The binder covers a surface of the HicB-like antitoxin of toxin-antitoxin system domain-containing protein from Lactobacillaceae that is formed by several β-strands, their neighbouring loops and a stretch of helix. Acidic, aromatic and aliphatic side chains lie interspersed across it. The binder is a 69-residue minibinder that meets this surface mainly through its third strand, its first helix and the loop between them. All structures and outcomes here are computed; none comes from measurement.

Target sequence: MKKNILMYPTIFEEITDESGHYYVVSSPNIPGMHTDGATMQEAVEYAVDAIATMLDGEQYPQPDDPTAWTLQANQQVVYVSVDMDAWQAEKMRMRKLQTVRRTITIPEYLNDQAKALKINVSRVATEALERVLNTAK

Starting binder sequence: MRKFRVDATIKPYEAILDVYEGGEPVLKVTLRVFKDYSDPEARKRLPSVIRVIIRQYFGDNVEIDIELN

Predicted complex (target, then binder):
């Protein structure tokens, strides 16, 4: 499997004002990418998502040399690593949380017993399919 | 000094910024991540975040009028 890992320099602007303490993120390397976070960790996590969202389906720009950037006193360069494959896998996982209705036919005696025991047929079917698909390599 | 109006449209998990100068649209930014901008704490910080973004595009000598919708 070919790794699809990108790394871009970003600018984290650290702010303390009436709204509290937080970070605002941008990058001259990725015009239009903006996000923020209450902590460095949160801002980095949002920056990964913001970069991936801007670049998904696009040609990836070359990383800039941030030493050429002019920074204000409350700004710092933070390199953000983005695993595009991992990001796309998480995006697909979120889609899998969506459900669809499907009609099935089962023997009447099983349906009657499932009703009597208040069995959640959808949950049982989901679990069974997951088992089968996990062994179907 | 440049004067801007920002109309921020807040929806779950996005904030859309329409930026005007002299009634003319000059910039549109969409903040779309796993963040819920309808959350009161995120909404409270948003005017400050917008001012930072506008300064990044247009410099520090700006006056910014912000409307959150």

## Candidate 1: R45Y/Q56N

All told, the R45Y/Q56N variant is predicted to bind the target more weakly than the starting design, which remains the running best. In the binder helix, Tyr45 keeps the packing of Arg45 against target Ser19 and Tyr22 but cannot form its salt bridge to target Asp36. Asn56, one methylene shorter than Gln56, loses the hydrogen bond to target Glu13. Either loss could account for the decline.

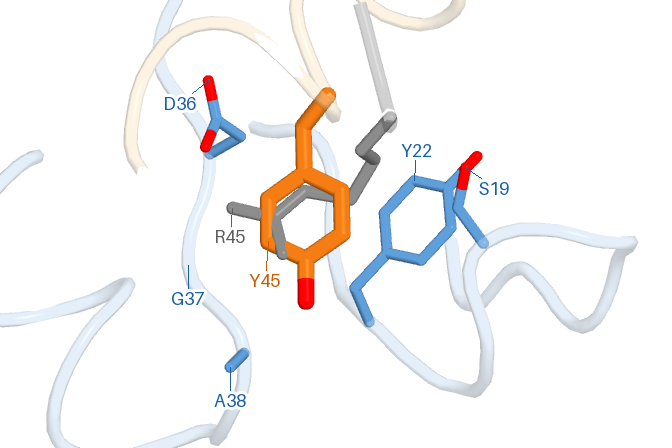
R45Y is shown near target Ser19, Tyr22 and Asp36, with the old side chain in gray, the new one in orange and target residues in blue. These views use one predicted model apiece and draw its polar contacts as dashes; only those that persist from model to model count as bonds in the text.

## Candidate 2: V49Y/Q56L

For the binder carrying V49Y/Q56L, the predicted association is strongly disfavored relative to the running best. No reliable bound arrangement emerges, so only the original contacts can be read. Helix residue Val49 fits against target Tyr22, Val24 and Asp36, where tyrosine is probably too bulky, and a leucine side chain cannot replace the hydrogen bond from binder Gln56 to target Glu13.

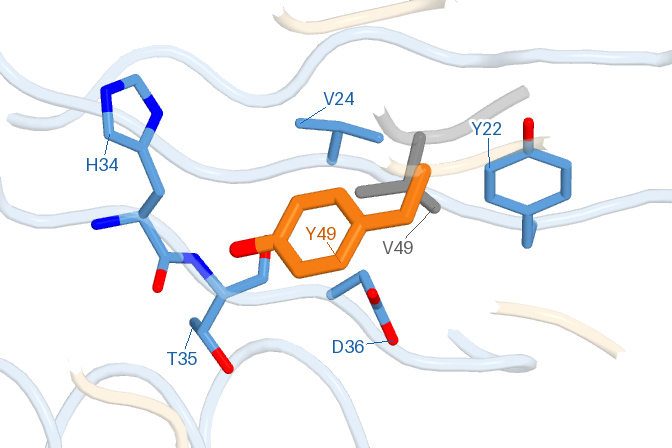
V49Y is shown with target Tyr22, Val24, His34 and Asp36.

## Candidate 3: L31S/R32A

Compared with the running best, L31S/R32A is predicted to bind better, and both mutations are carried forward. In the third strand, Leu31 rested against target His34, whereas Ser31 only grazes it. Binder Arg32 had marginal contact with target Asp49, while Ala32 forms a backbone-to-backbone hydrogen bond with target His34. Smaller side chains may let the binder strand approach and pair with the target strand, apparently outweighing the lost packing of binder Arg45 against target Ser19. The contributions of the two mutations cannot be separated.

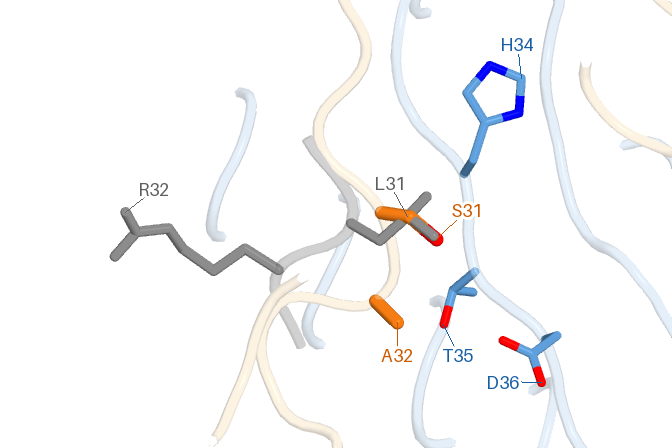
L31S/R32A is shown with target His34, Thr35 and Asp36, with the old binder laid onto the new pose.

## Candidate 4: K35L/Y57G

Introducing K35L/Y57G gives much looser predicted binding than the running best, and the binder cannot be placed with confidence. Loop residue Lys35 forms a salt bridge with target Asp36, hydrogen-bonds to its backbone and lies against target Tyr46. Helix residue Tyr57 both contacts and hydrogen-bonds to target His34. Leucine removes the charge, while glycine removes the ring and may also destabilize the helix.

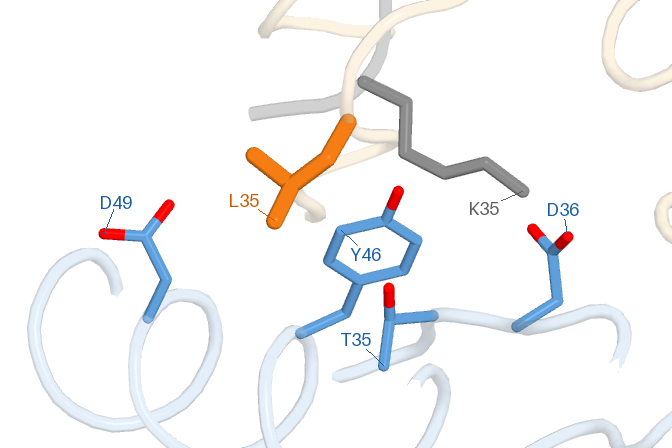
K35L is shown with target Asp36, Tyr46 and Asp49.

## Candidate 5: V33H/F34M

With V33H/F34M, the modelled association seems to hold, and the running best is unchanged. In the binder strand, Val33 has no persistent target contact, and Phe34 only brushes target Tyr46, Asp49 and Thr53. Both new residues make backbone hydrogen bonds to target Asp49, and Met34 also packs against it. These added contacts bring no evident net benefit.

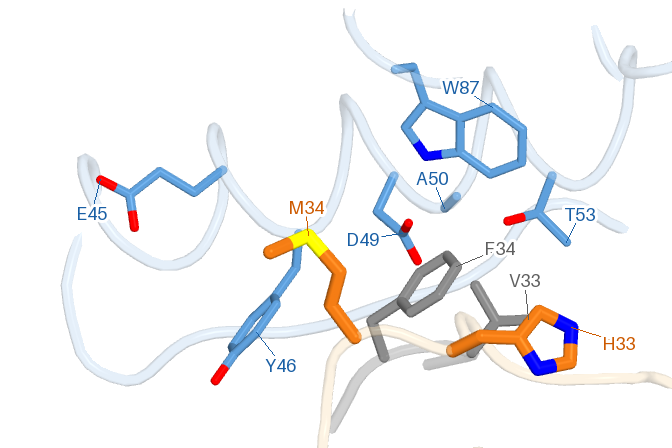
V33H/F34M is shown with target Tyr46, Asp49, Ala50 and Thr53.

## Candidate 6: F34L/V49A

Overall, the F34L/V49A variant is expected to bind far more weakly than the running best. Binder Leu34 settles against target Asp49 and Thr53, which Phe34 only skimmed, and binder Val33 gains contact with target Thr35. In the helix, however, Ala49 loses target Tyr22 and scarcely reaches target Val24 and Asp36, while binder Arg45 leaves target Ala38. Poorer packing beneath the helix is a plausible cause, although V49A is not tested alone.

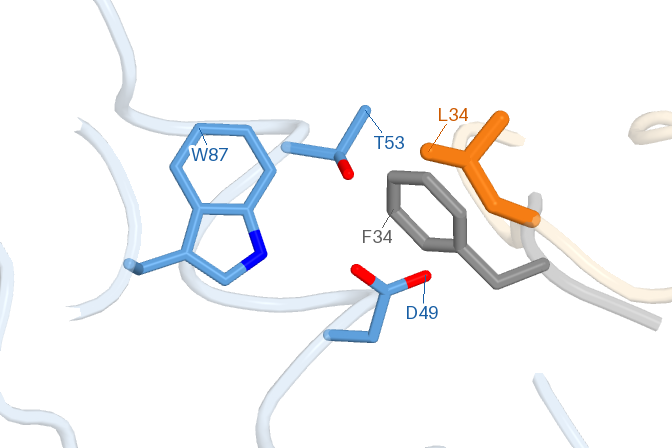
F34L is shown with target Asp49, Thr53 and Trp87.

## Candidate 7: S31L/Y57E

For the binder carrying S31L/Y57E, the computed association is disfavored relative to the running best. Restoring Leu31 in the strand restores packing against target His34, and Glu57 in the helix keeps both kinds of contact that Tyr57 made with that histidine. Binder Tyr13 also gains contact with target Met94, and binder Tyr37 a hydrogen bond to target Asp36. The contacts do not explain the decline.

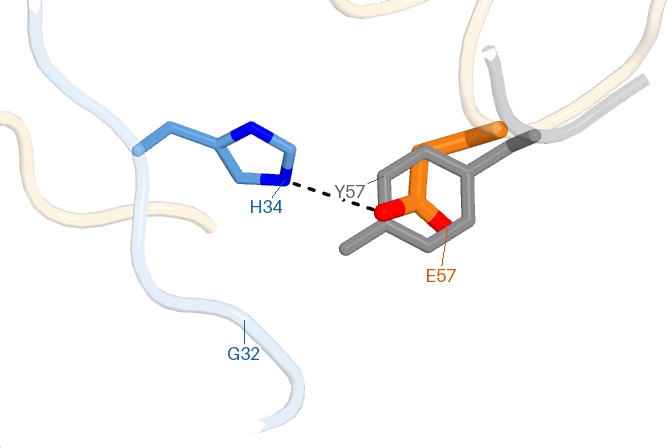
Y57E is shown with target Gly32 and His34.

## Candidate 8: R45L/Y57T

Against the running best, R45L/Y57T is predicted to be far worse, with no dependable model of the complex. In the binder helix, Arg45 lies against target Tyr22 and Ala38 and pairs its charge with target Asp36, which leucine cannot do. Threonine is probably too short to reproduce the contacts of binder Tyr57 with target His34, and its β-branching is less suited to a helix.

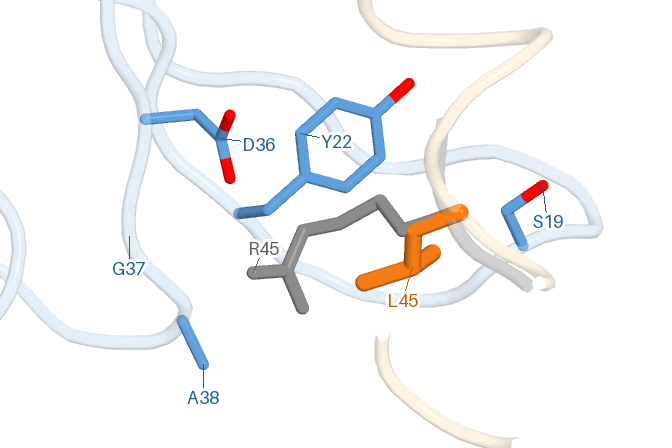
R45L is shown with target Tyr22, Asp36 and Ala38.

## Candidate 9: F34Y/R45Q

If F34Y/R45Q is introduced, much looser binding is expected than for the running best. The position of the binder becomes uncertain. Tyrosine adds a hydroxyl to strand residue Phe34, which lightly touches target Tyr46, Asp49 and Thr53. Glutamine keeps helix position 45 polar but uncharged, so the result is consistent with a need for the salt bridge to target Asp36, though the hydroxyl may also contribute.

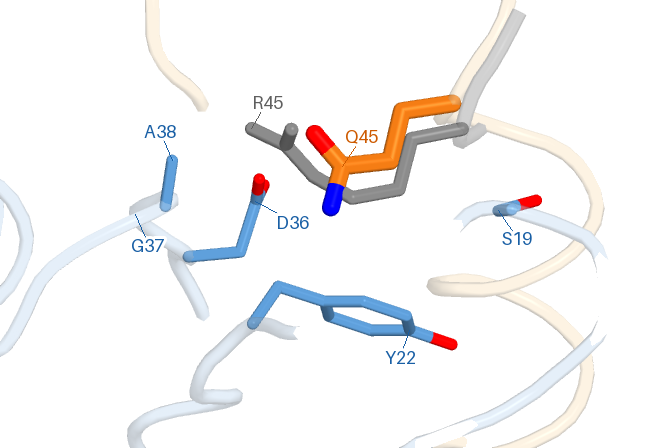
R45Q is shown with target Tyr22, Asp36 and Ala38.

## Candidate 10: Y37F/R45E

With Y37F/R45E, the modelled association seems to deteriorate sharply from the running best, and no convincing complex forms. Loop residue Tyr37 has only slight contact with target Asp36, so losing its hydroxyl is probably the smaller change. Glutamate at helix position 45 would replace the salt bridge to that aspartate with repulsion between like charges.

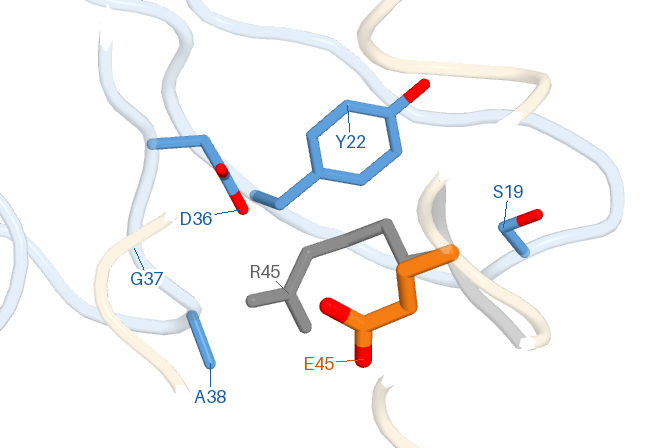
R45E is shown with target Tyr22, Asp36 and Ala38, with the variant laid onto the earlier design's pose.

## Candidate 11: S31L/A32L

On balance, the S31L/A32L variant is predicted to bind more weakly than the running best. Both strand positions gain packing, Leu31 against target His34 and Thr35, and Leu32 against target Ala50 and Thr53. Leu32 keeps the backbone pairing with target His34 and adds a backbone hydrogen bond to target Thr35, while binder Phe34 packs against target Tyr46. However, binder Lys35 loses its salt bridge and hydrogen bond to target Asp36, suggesting that the added bulk comes at the expense of more valuable polar contacts.

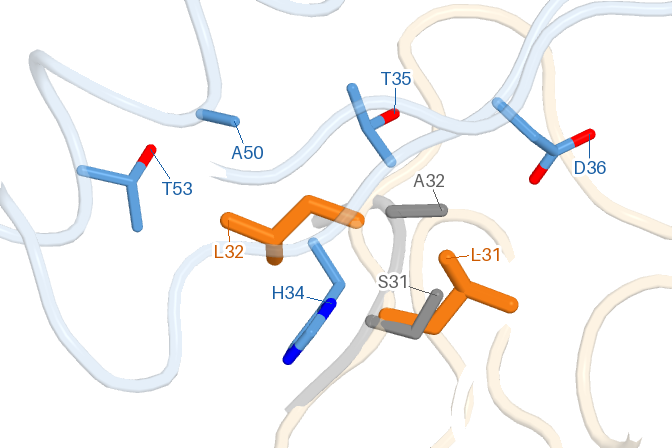
S31L/A32L is shown with target His34, Thr35, Ala50 and Thr53.

## Candidate 12: V49N/V52Y

For the binder carrying V49N/V52Y, the predicted association is heavily disfavored relative to the running best, leaving no trustworthy pose. Both helix valines cover target Val24, with Val49 also meeting target Tyr22 and Asp36, and Val52 meeting target Ile15. Asparagine would bring a polar amide into this largely hydrophobic patch, and tyrosine may crowd it.

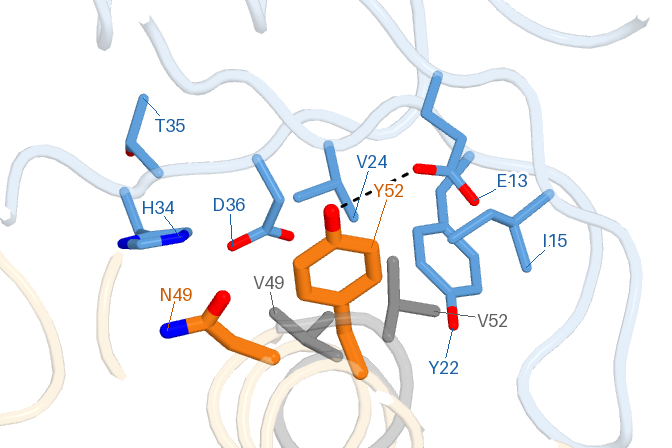
V49N/V52Y is shown with target Ile15, Tyr22, Val24 and Asp36.

## Candidate 13: L27I/K44F

Compared with the running best, L27I/K44F is predicted to bind far better, and both mutations are carried forward. Loop position 27 makes no lasting target contact as either residue, and helix position 44 only grazes target Ser19 before and after.

The gains appear elsewhere. Binder Val29 meets target Pro31, and binder Ala32 extends its backbone pairing to target Gly32. Binder Phe34 gains contact with target Met33; in this model it also lies against target Ala50, Thr53 and Met54 and makes backbone hydrogen bonds to target His34 and Thr35. Packing is lost between binder Arg45 and target Ala38, and between binder Tyr57 and target His34. The mutations may act indirectly on how the strand is seated, but their own contacts do not explain the gain, and neither is tested alone.

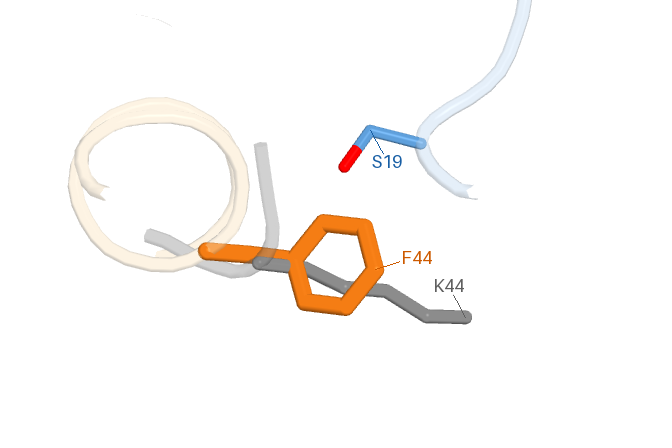
K44F is shown with target Ser19.

## Candidate 14: S31W/I53L

Introducing S31W/I53L gives much looser computed binding than the new running best, without a well-defined bound position. Strand residue Ser31 lightly contacts target Gly32 and His34, where tryptophan could obstruct the adjacent backbone pairing. Helix residue Ile53 rests on target His34, and the different branching of leucine may disturb that fit.

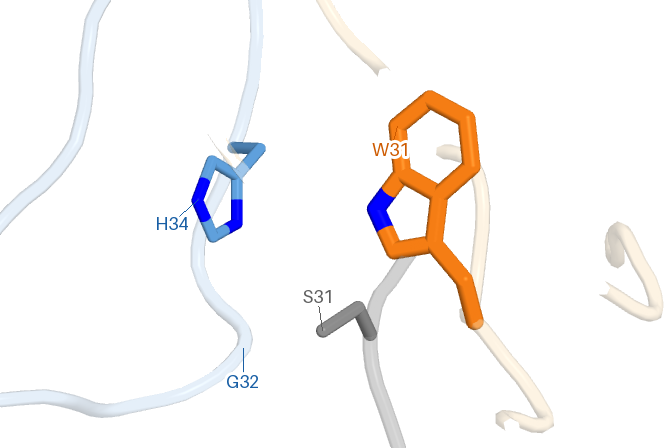
S31W is shown with target Gly32 and His34.

## Candidate 15: F34S/R45V

With F34S/R45V, the predicted association seems to deteriorate greatly from the running best. Binder Ser34 gives up the hydrophobic contacts and backbone bonds of Phe34 and only skims target Tyr46 and Asp49. Binder Val45 contacts target Ser19 and Tyr22 but offers no charge to target Asp36. The binder also shifts, so that its Val29 leaves target Pro31 and its Ala32 no longer pairs with target Gly32 and His34. The ring, the salt bridge or both may hold the strand in register.

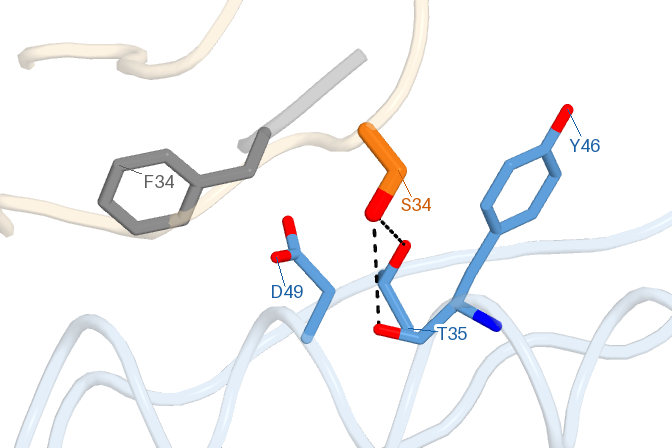
F34S is shown with target Thr35, Tyr46 and Asp49, with the old binder laid onto the new pose.

## Candidate 16: S31L/A32R

All told, the S31L/A32R variant is expected to bind far more weakly than the running best. It restores the starting residues at both strand positions. Leu31 lies against target His34 and Thr35, and Arg32 contacts target Thr53 and makes a backbone hydrogen bond to target Thr35. However, the backbone pairing with target Gly32 and His34 disappears, binder Val29 leaves target Pro31, and binder Phe34 leaves target Met33. A hydrogen bond from binder Tyr57 to target His34 does not compensate. This supports the inference that small residues here permit close strand pairing.

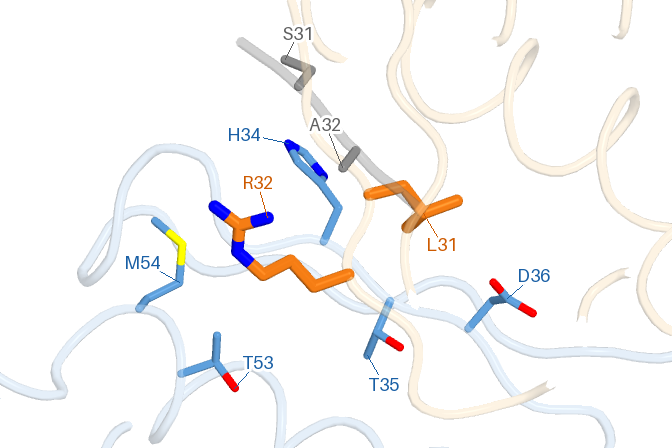
S31L/A32R is shown with target His34, Thr35 and Thr53, with the old binder laid onto the new pose.

## Final design and target preferences

The best design overall is candidate 13, which carries L27I/L31S/R32A/K44F. It is predicted to bind far better than the starting design, and its interface is modelled with confidence.

Final binder sequence: MRKFRVDATIKPYEAILDVYEGGEPVIKVTSAVFKDYSDPEARFRLPSVIRVIIRQYFGDNVEIDIELN

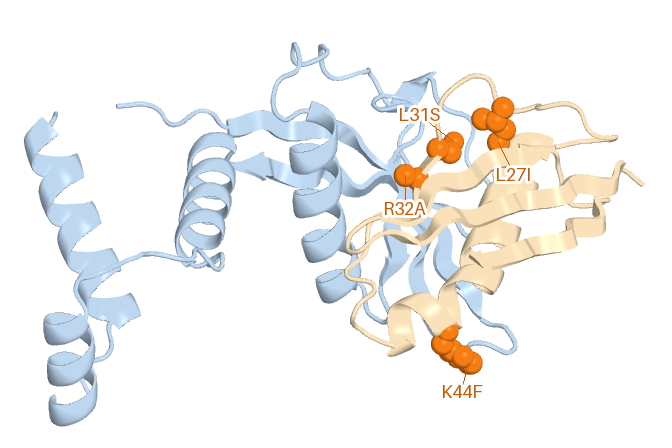
The whole final complex is shown with the target in pale blue, the binder in pale orange and the side chains that differ from the start as orange spheres.

Because every candidate carries two mutations, preferences at single positions are inferences. The predictions favor a binder strand that pairs its backbone with target Gly32 and His34, with small residues at binder positions 31 and 32. They also favor a large hydrophobic residue, Phe34, against target Met33, Ala50, Thr53 and Met54. Binder Ile27 and Phe44 are favored as a pair despite having little direct contact.

Around target Asp36, the predictions favor positive charges at binder Lys35 and Arg45. Along the binder helix, they favor compact aliphatic residues, with Val49 and Val52 over target Val24 and Ile15, and Ile53 on target His34. Polar residues flank these, with binder Ser48 hydrogen-bonding to target Ser19 and binder Gln56 to target Glu13. The changes to avoid, by these predictions, are bulk at binder positions 31 and 32, loss or reversal of charge at 35 or 45, and a smaller, much larger or polar residue at 49.